The target was an NlpE-like protein from Pontibacter, possibly a single domain of it.

Target sequence: MKNLLYTTILILMSTLAFSGCQNNADSNEETAEATLIWSGEYMVDGCGFEVEIDGKRFKPENENEIDAAFKVEGELPVIITYEKLGRQLDIRCGLSTQSRAMDAIRIITVKKRT

Starting minibinder sequence: DPMKQRLKQIIKRAAKRAEILANNPPSREELEKFRMMLEFVISIAKENIDKLSEEERKALEEFIKIYAYLTKLLQ

Computed backbone of the complex, before any changes:
């Protein structure tokens, strides 16, 4: 009687293990051709990095992780892998108090387009 | 050299701010912000002194003088 109950419990635990959650990597990662824009250092009246994808500007929330070699004022054609964050960031240019809310992304990789 | 171009733009932007403030009486808040800007500019320029042109080194000397003046003024 106890051995039968123990065997039944083990079988039930085994079936629970097989009905576990499938690990779906819920990747919101997208790869796109984009324009990386460096608008100057914040500390000298600049607006930092911005990314234009399909005619829309986004603010990288992790802009400090972008290689400093990209900090050349202007627009640079790139291939970007990124996540849309579904929220806005209000990062102001320089020492301005003017609100500047933009849709946010997280940059995963940036590569210069040839 | 990307750092040379970056330094050129940093110094140019600081010089532009200095000109604006020289032509328009600044508030105390504007002077405090400019002092913070100069602290940044001086720091990065000194770290990369070998990459500055002679003209840029002269600008750095002027920024250091202005920074010292603002430090005394704003205490």
């Amino acid at each position: 009687m106890k051995n039968l109950l123990y065997t039944t419990i083990l079988i039930l635990m085994s079936t629970l293990a097989f009905s576990g959650c499938q690990n779906n990597a819920d990747s919101n990662e997208e790869t796109a051709e984009a324009t990386l824009i460096w608008s100057g250092e914040y500390m000298v009246d600049g607006c930092g990095f911005e990314v234009e994808i399909d005619g829309k500007r986004f603010k990288p929330e992790n802009e400090n992780e972008i290689d400093a070699a990209f900090k050349v004022e202007g627009e640079l054609p790139v291939i970007i892998t990124y996540e849309k964050l579904g929220r806005q960031l209000d990062i102001r240019c320089g020492l301005s108090t003017q609100s500047r809310a933009m849709d946010a992304i997280r940059i995963i990789t940036v590569k210069k387009r040839t | 050299d990307p750092m040379k171009q970056r330094l050129k733009q940093i110094i140019k932007r600081a010089a532009k701010r200095a000109e604006i403030l020289a032509n328009n009486p600044p508030s105390r808040e504007e002077l405090e912000k400019f002092r913070m800007m100069l602290e940044f500019v001086i720091s990065i320029a000194k770290e990369n002194i070998d990459k500055l042109s002679e003209e840029e080194r002269k600008a750095l000397e002027e920024f250091i003088k202005i920074y010292a003046y603002l430090t005394k003024l704003l205490q």

All structures and binding effects here were computed, not measured, and may be mistaken.

The first variant, K33L, scored about level with the starting design and was not kept. Lys33, in the binder's second helix, had rested against the target's Leu95 and hydrogen-bonded to its backbone. Leucine preserved only the packing, which suggested that the hydrogen bond was dispensable.

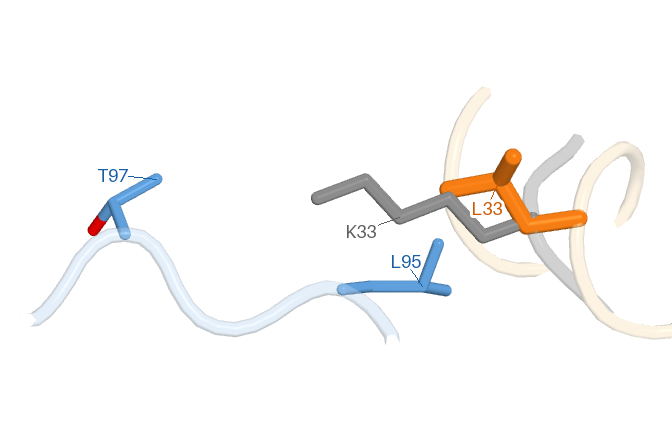
K33L near target Leu95 and Thr97, with the old side chain in gray, the new one in orange and target residues in blue. Here and below, any dashes link polar atoms that lie close in one sampled model; some don't hold up in repeat predictions, and the text doesn't count them.

With P2Y+A15K, computed binding went up, and both mutations were carried forward. In the binder's first helix, Pro2 had only grazed target Ala69 and Val72, whereas the larger tyrosine packed against Ala68 and Ala69. Binder position 15 made no lasting contact either way, so the tyrosine was the likelier cause, although neither mutation was tested alone.

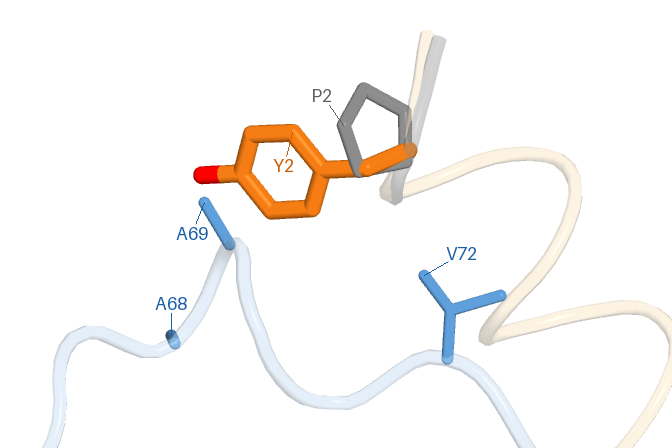
P2Y beside target Ala68, Ala69 and Val72.

R13K+M36F scored far below the best design so far. The binder's Arg13 had hydrogen-bonded to the backbone of target Ser39, Val44 and Asp45. Lysine kept the packing on Val44 and a salt bridge to Glu73, but of those backbone bonds only the one to Ser39, probably because its amine cannot span acceptors as arginine's broad guanidinium can. Binder residue 36 merely brushed target Met43 in both forms.

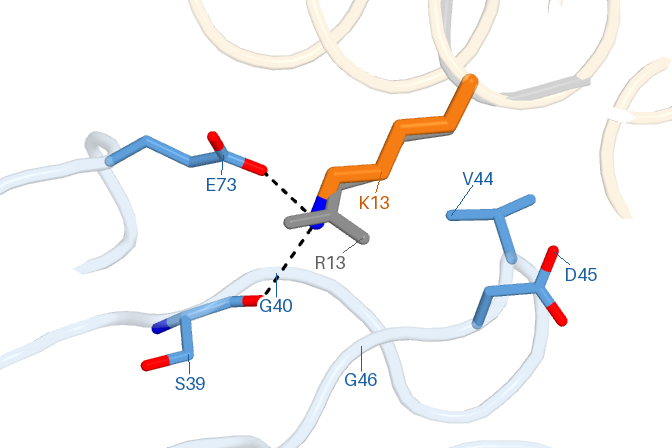
R13K among target Ser39, Val44, Asp45 and Glu73.

Q9K+R13K+L21F+F40Y was less likely to bind, by the model. The binder's Lys13 retained only packing on target Val44, its Lys9 nearly lost touch with target Glu73, and its residue 21 stayed out of the interface. Binder Tyr40 gained a hydrogen bond to target Glu41 but gave up packing on Glu41 and Val44. The losses apparently outweighed the new bond.

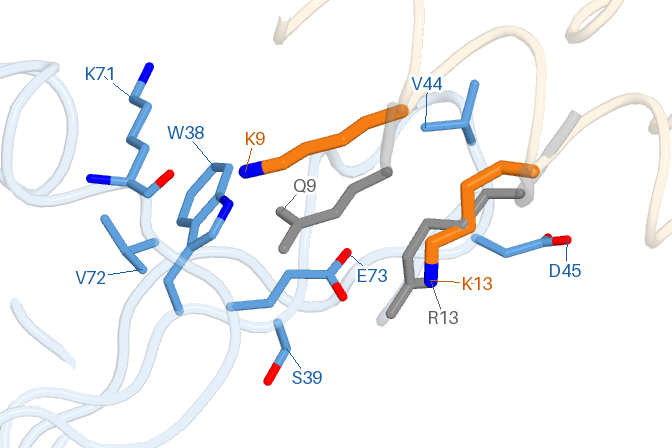
R13K and Q9K with target Trp38, Ser39, Val44, Asp45 and Glu73.

Computed binding fell sharply with Y2K+R13K. The mutations removed the binder's ring from target Ala68 and Ala69 and again replaced the arginine that gripped the target backbone. The variant could not be placed reliably, so the contacts of its lysines were unknown.

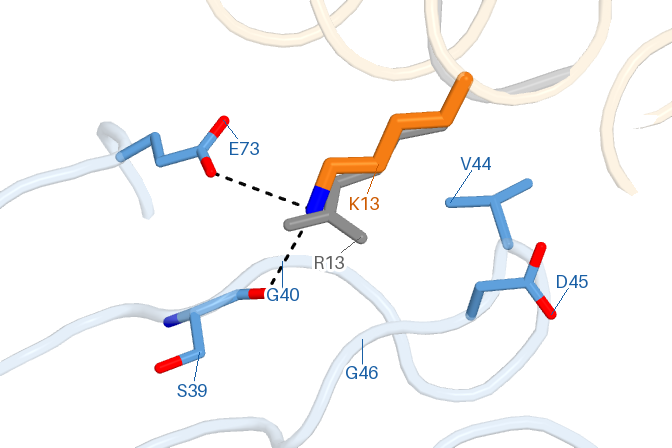
R13K in the vicinity of target Ser39, Gly40, Val44, Asp45 and Glu73.

M37F alone made the design much less likely to bind, by the model. Met37, in the binder's second helix, had lain against target Val44, and with phenylalanine no dependable complex emerged. A rigid ring may not have fitted where a flexible chain did, even though both are hydrophobic.

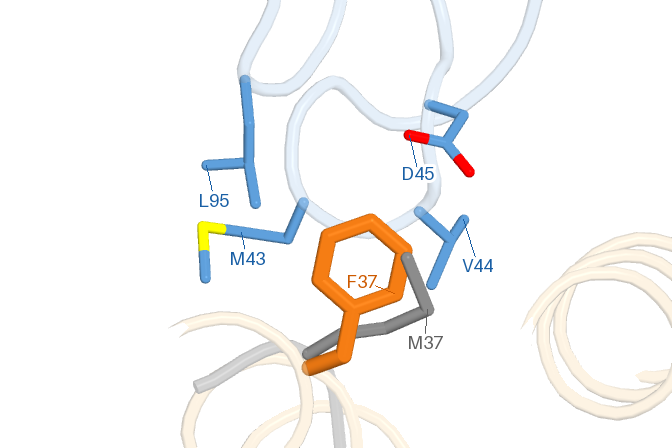
M37F near target Met43, Val44, Asp45 and Leu95.

Y2M+R17H scored below the best design so far. The binder shifted, and its Met2 found no steady partner in place of target Ala68 and Ala69. Binder His17 lay against target Leu95, where Arg17 had formed a salt bridge with target Asp45. Histidine, shorter and mostly neutral, was probably a poor match for that carboxylate, though either mutation could have contributed.

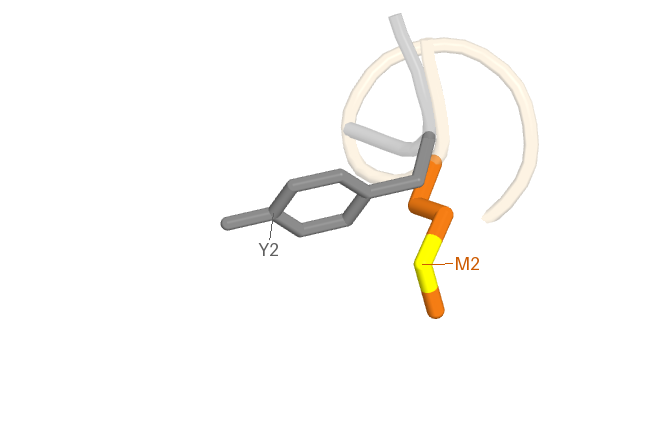
Y2M, with the earlier binder superimposed on the new pose and no target residue near enough to show.

R6S sent computed binding steeply down. The binder's Arg6 had formed a salt bridge with target Glu41 while lying against Lys71, and the serine variant had no trustworthy placement. Arginine's reach and charge seemed to be worth much more than any repulsion from that target lysine.

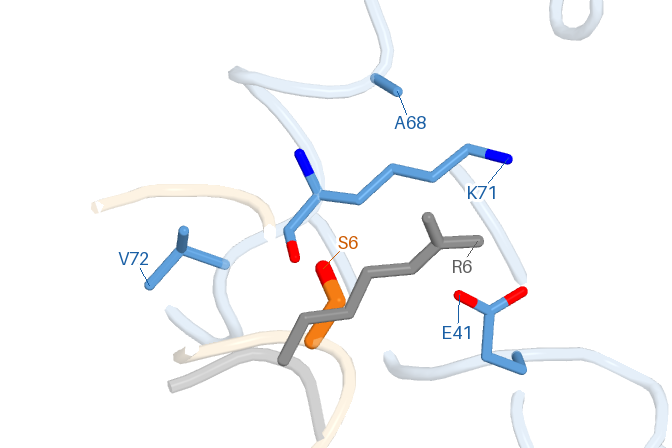
R6S, overlaid on the earlier design's pose, with target Glu41, Ala68, Lys71 and Val72.

Q5R left computed binding essentially unchanged and was not adopted. The binder's Gln5 had skimmed target Val72, and the longer arginine packed against it, but this extra contact brought no evident benefit.

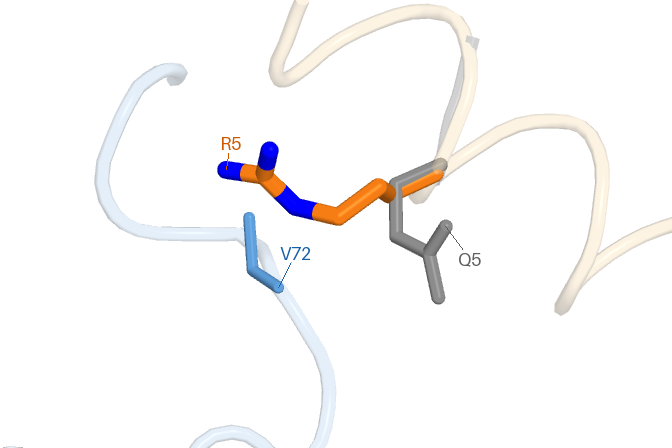
Q5R next to target Val72.

I10V+K12R+F40Y+T71S scored above the best design so far and replaced it. Binder Arg12 made a salt bridge to target Glu73, where lysine had made no steady contact. The binder's Tyr40 hydrogen-bonded to target Glu41 and kept the ring's packing on Glu41 and Met43, though not Val44. Its smaller Val10 held target Val44 but left Glu41, and its Ser71, in the third helix, stayed outside the interface. Binder Gln9 also gained hydrogen bonds to target Trp38 and the Lys71 backbone. The new polar contacts plausibly helped, but no single mutation could be credited, and F40Y had already appeared in a losing combination.

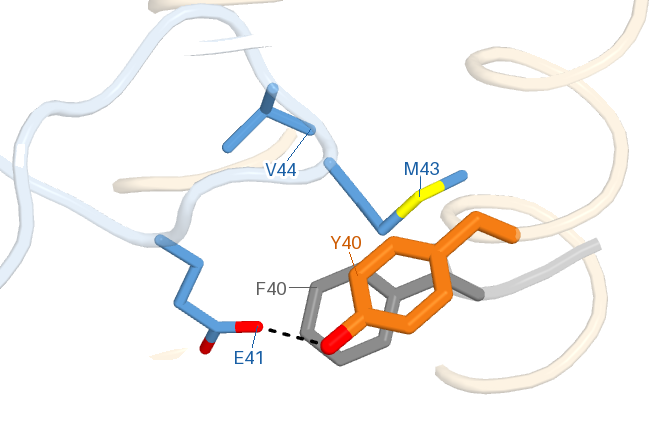
F40Y beside target Glu41, Met43 and Val44.

On this new background, M36R+I44Y was far less likely to bind, by the model. Binder Met36 had by now settled against target Leu95, a nonpolar partner that the charged arginine hardly touched. The binder's Tyr44 found no stable contact, and its Tyr40 lost the hydrogen bond to target Glu41, perhaps disturbed by the new ring one helical turn away.

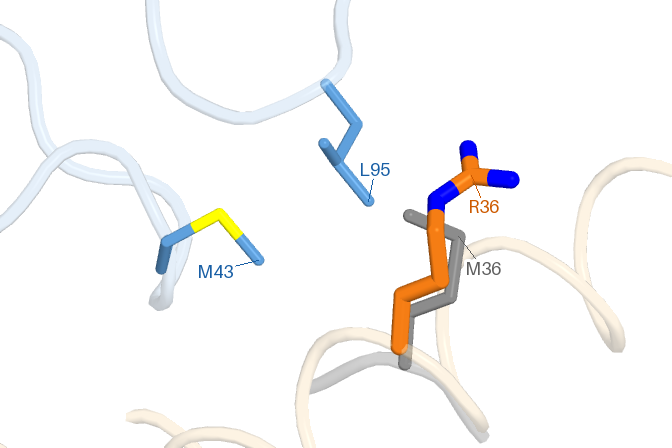
M36R with target Met43 and Leu95.

Y40N scored far below the best design so far. Asparagine still touched target Met43 but lost both the packing and the hydrogen bond with Glu41, and binder Lys33 let go of target Leu95. A polar group alone was evidently insufficient; the tyrosine ring probably supplied both surface and reach.

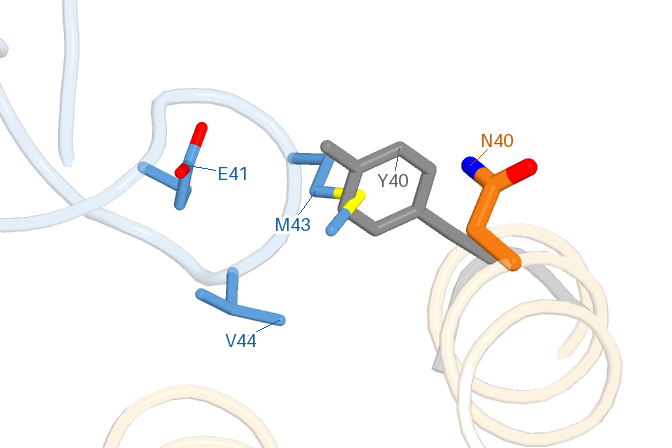
Y40N near target Glu41, Met43 and Val44.

Q5I raised computed binding and was kept. Isoleucine made no steady target contact where glutamine had grazed target Val72, so its own contacts did not explain the gain. Nearby, binder Gln9 exchanged its hydrogen bond to target Trp38 for one to the Glu73 backbone, and binder Arg13 added packing on that glutamate, hinting at an indirect effect.

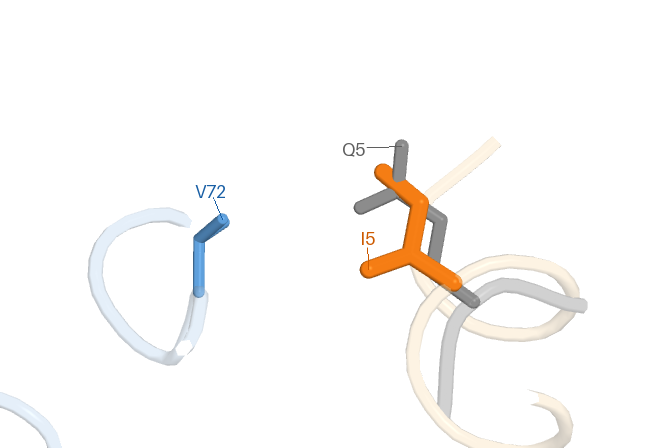
Q5I alongside target Val72.

With Q9M, computed binding went down. Methionine still lay against target Glu73 but lacked the amide that had hydrogen-bonded to the backbone of Lys71 and Glu73. The binder's Arg12 also lost its salt bridge and its Arg13 some packing, suggesting that Gln9 helped to organize its neighbors.

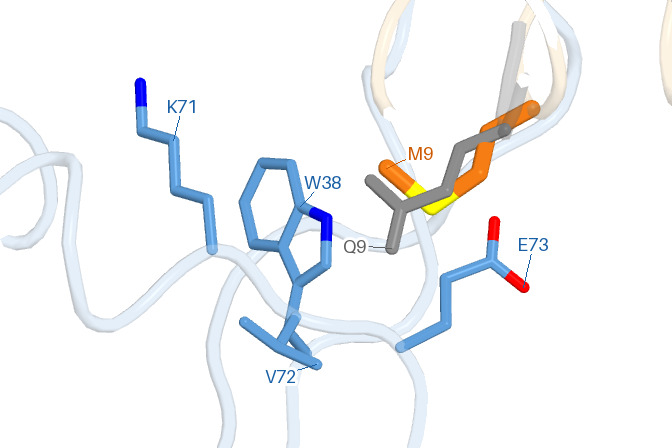
Q9M among target Trp38, Lys71, Val72 and Glu73.

By the model, R6Q+R12Q+R13K+R17A was much less likely to bind. These arginines of the binder's first helix had formed the salt bridges to target Glu41, Glu73 and Asp45, and no reliable complex was predicted without them. Stripping so much positive charge from opposite an acidic surface was the probable cause.

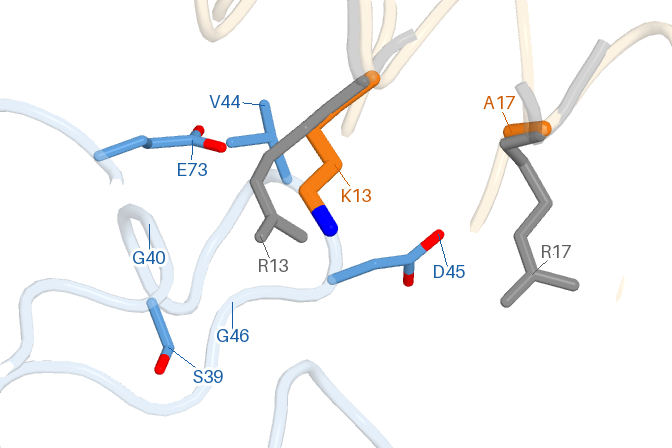
R13K and R17A, overlaid on the earlier design's pose, with target Ser39, Val44, Asp45 and Glu73.

R12E+R17E+M37W+Y40Q brought a large drop in computed binding. The variant's position was too uncertain to read contacts from. In the previous arrangement, its glutamates would have faced like charges at target Glu73 and Asp45, tryptophan might have crowded Val44, and no ring would have remained against Glu41 and Met43. These effects could not be separated.

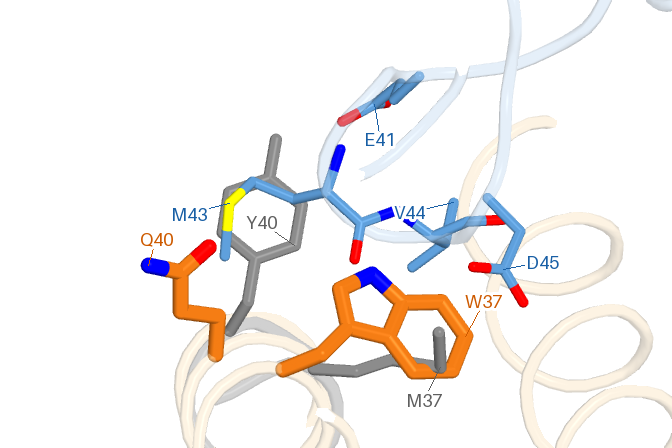
M37W and Y40Q, superimposed on the earlier design's pose, near target Glu41, Met43, Val44 and Asp45.

Y2E+R6N+K33E+M36D scored far below the best design so far. It removed the binder side chains that had packed on target Ala68, Lys71 and Leu95 and paired with Glu41, and no convincing pose resulted. The added carboxylates were presumably ill suited to both the nonpolar patches and the acidic site.

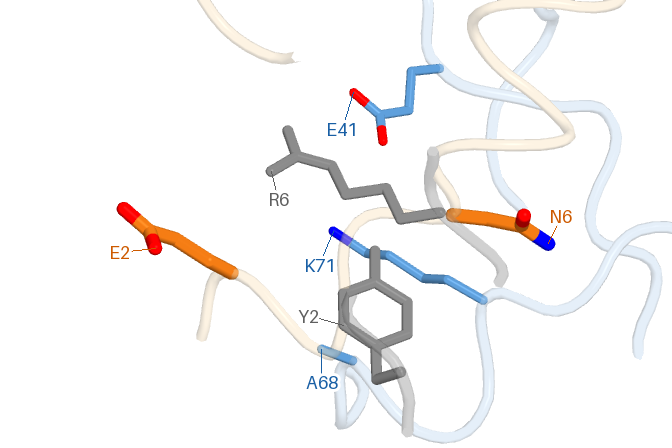
Y2E and R6N, placed on the earlier design's pose, beside target Glu41, Ala68 and Lys71.

Computed binding dropped steeply for R12Y+Y40H. Binder Tyr12 offered no lasting contact in place of the salt bridge to target Glu73, while binder His40 touched target Met43 but no longer engaged Glu41. Like asparagine, histidine may have been too short to stand in for tyrosine.

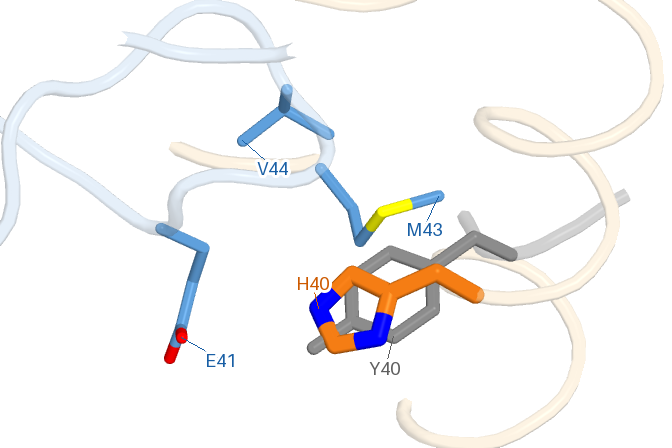
Y40H with target Glu41, Met43 and Val44.

R12F+R13K scored below the best design so far. The binder's uncharged Phe12 lost contact with target Glu73. Its Lys13 kept a salt bridge to that glutamate and the bond to the target's Ser39 backbone, but not the bond to the Asp45 backbone. Once more, conserving the charge preserved only part of arginine's role.

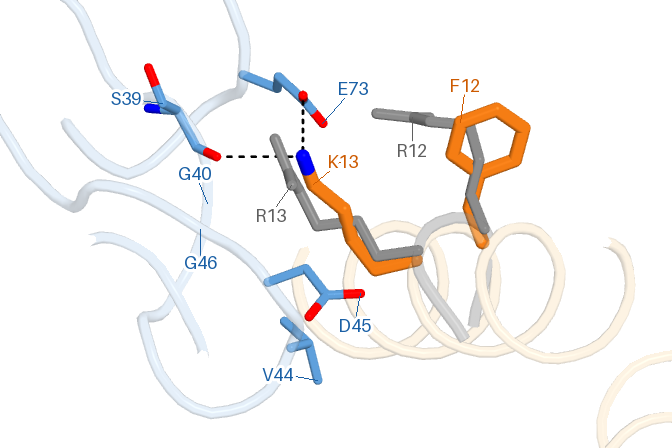
R13K and R12F near target Ser39, Gly40, Val44, Asp45 and Glu73.

The best design overall was the Q5I variant, which carried P2Y+Q5I+I10V+K12R+A15K+F40Y+T71S. It scored far above the starting design, and its interface was predicted with confidence.

Final sequence: DYMKIRLKQVIRRAKKRAEILANNPPSREELEKFRMMLEYVISIAKENIDKLSEEERKALEEFIKIYAYLSKLLQ

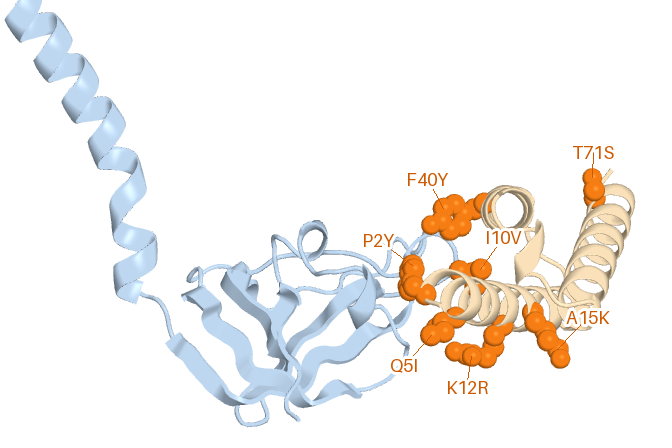
The final complex, with the target in pale blue, the binder in pale orange and side chains that differ from the start as orange spheres.

The predictions favored a binder whose first helix met the target's acidic loops with arginines. Binder Arg6 paired with target Glu41, Arg12 and Arg13 with target Glu73, and Arg17 with target Asp45, while the binder's Arg13 and Gln9 hydrogen-bonded to the target backbone. On the same helix, Tyr2 covered target Ala68 and Lys71, and Val10 met target Val44. On the second helix, the predictions favored flexible methionines at 36 and 37, against target Leu95 and Val44 respectively, and a tyrosine at 40 that could both pack and hydrogen-bond at target Glu41. Binder position 33 tolerated leucine, and position 5 did best with isoleucine, for unclear reasons.

Single mutations argued against a short, neutral side chain at binder position 6, loss of the amide at 9, an aromatic ring at 37 and a small polar residue at 40. Combined mutations gave less direct warnings: every variant with lysine at 13, an aromatic residue at 12 or new acidic side chains on the binding face was predicted to bind less well.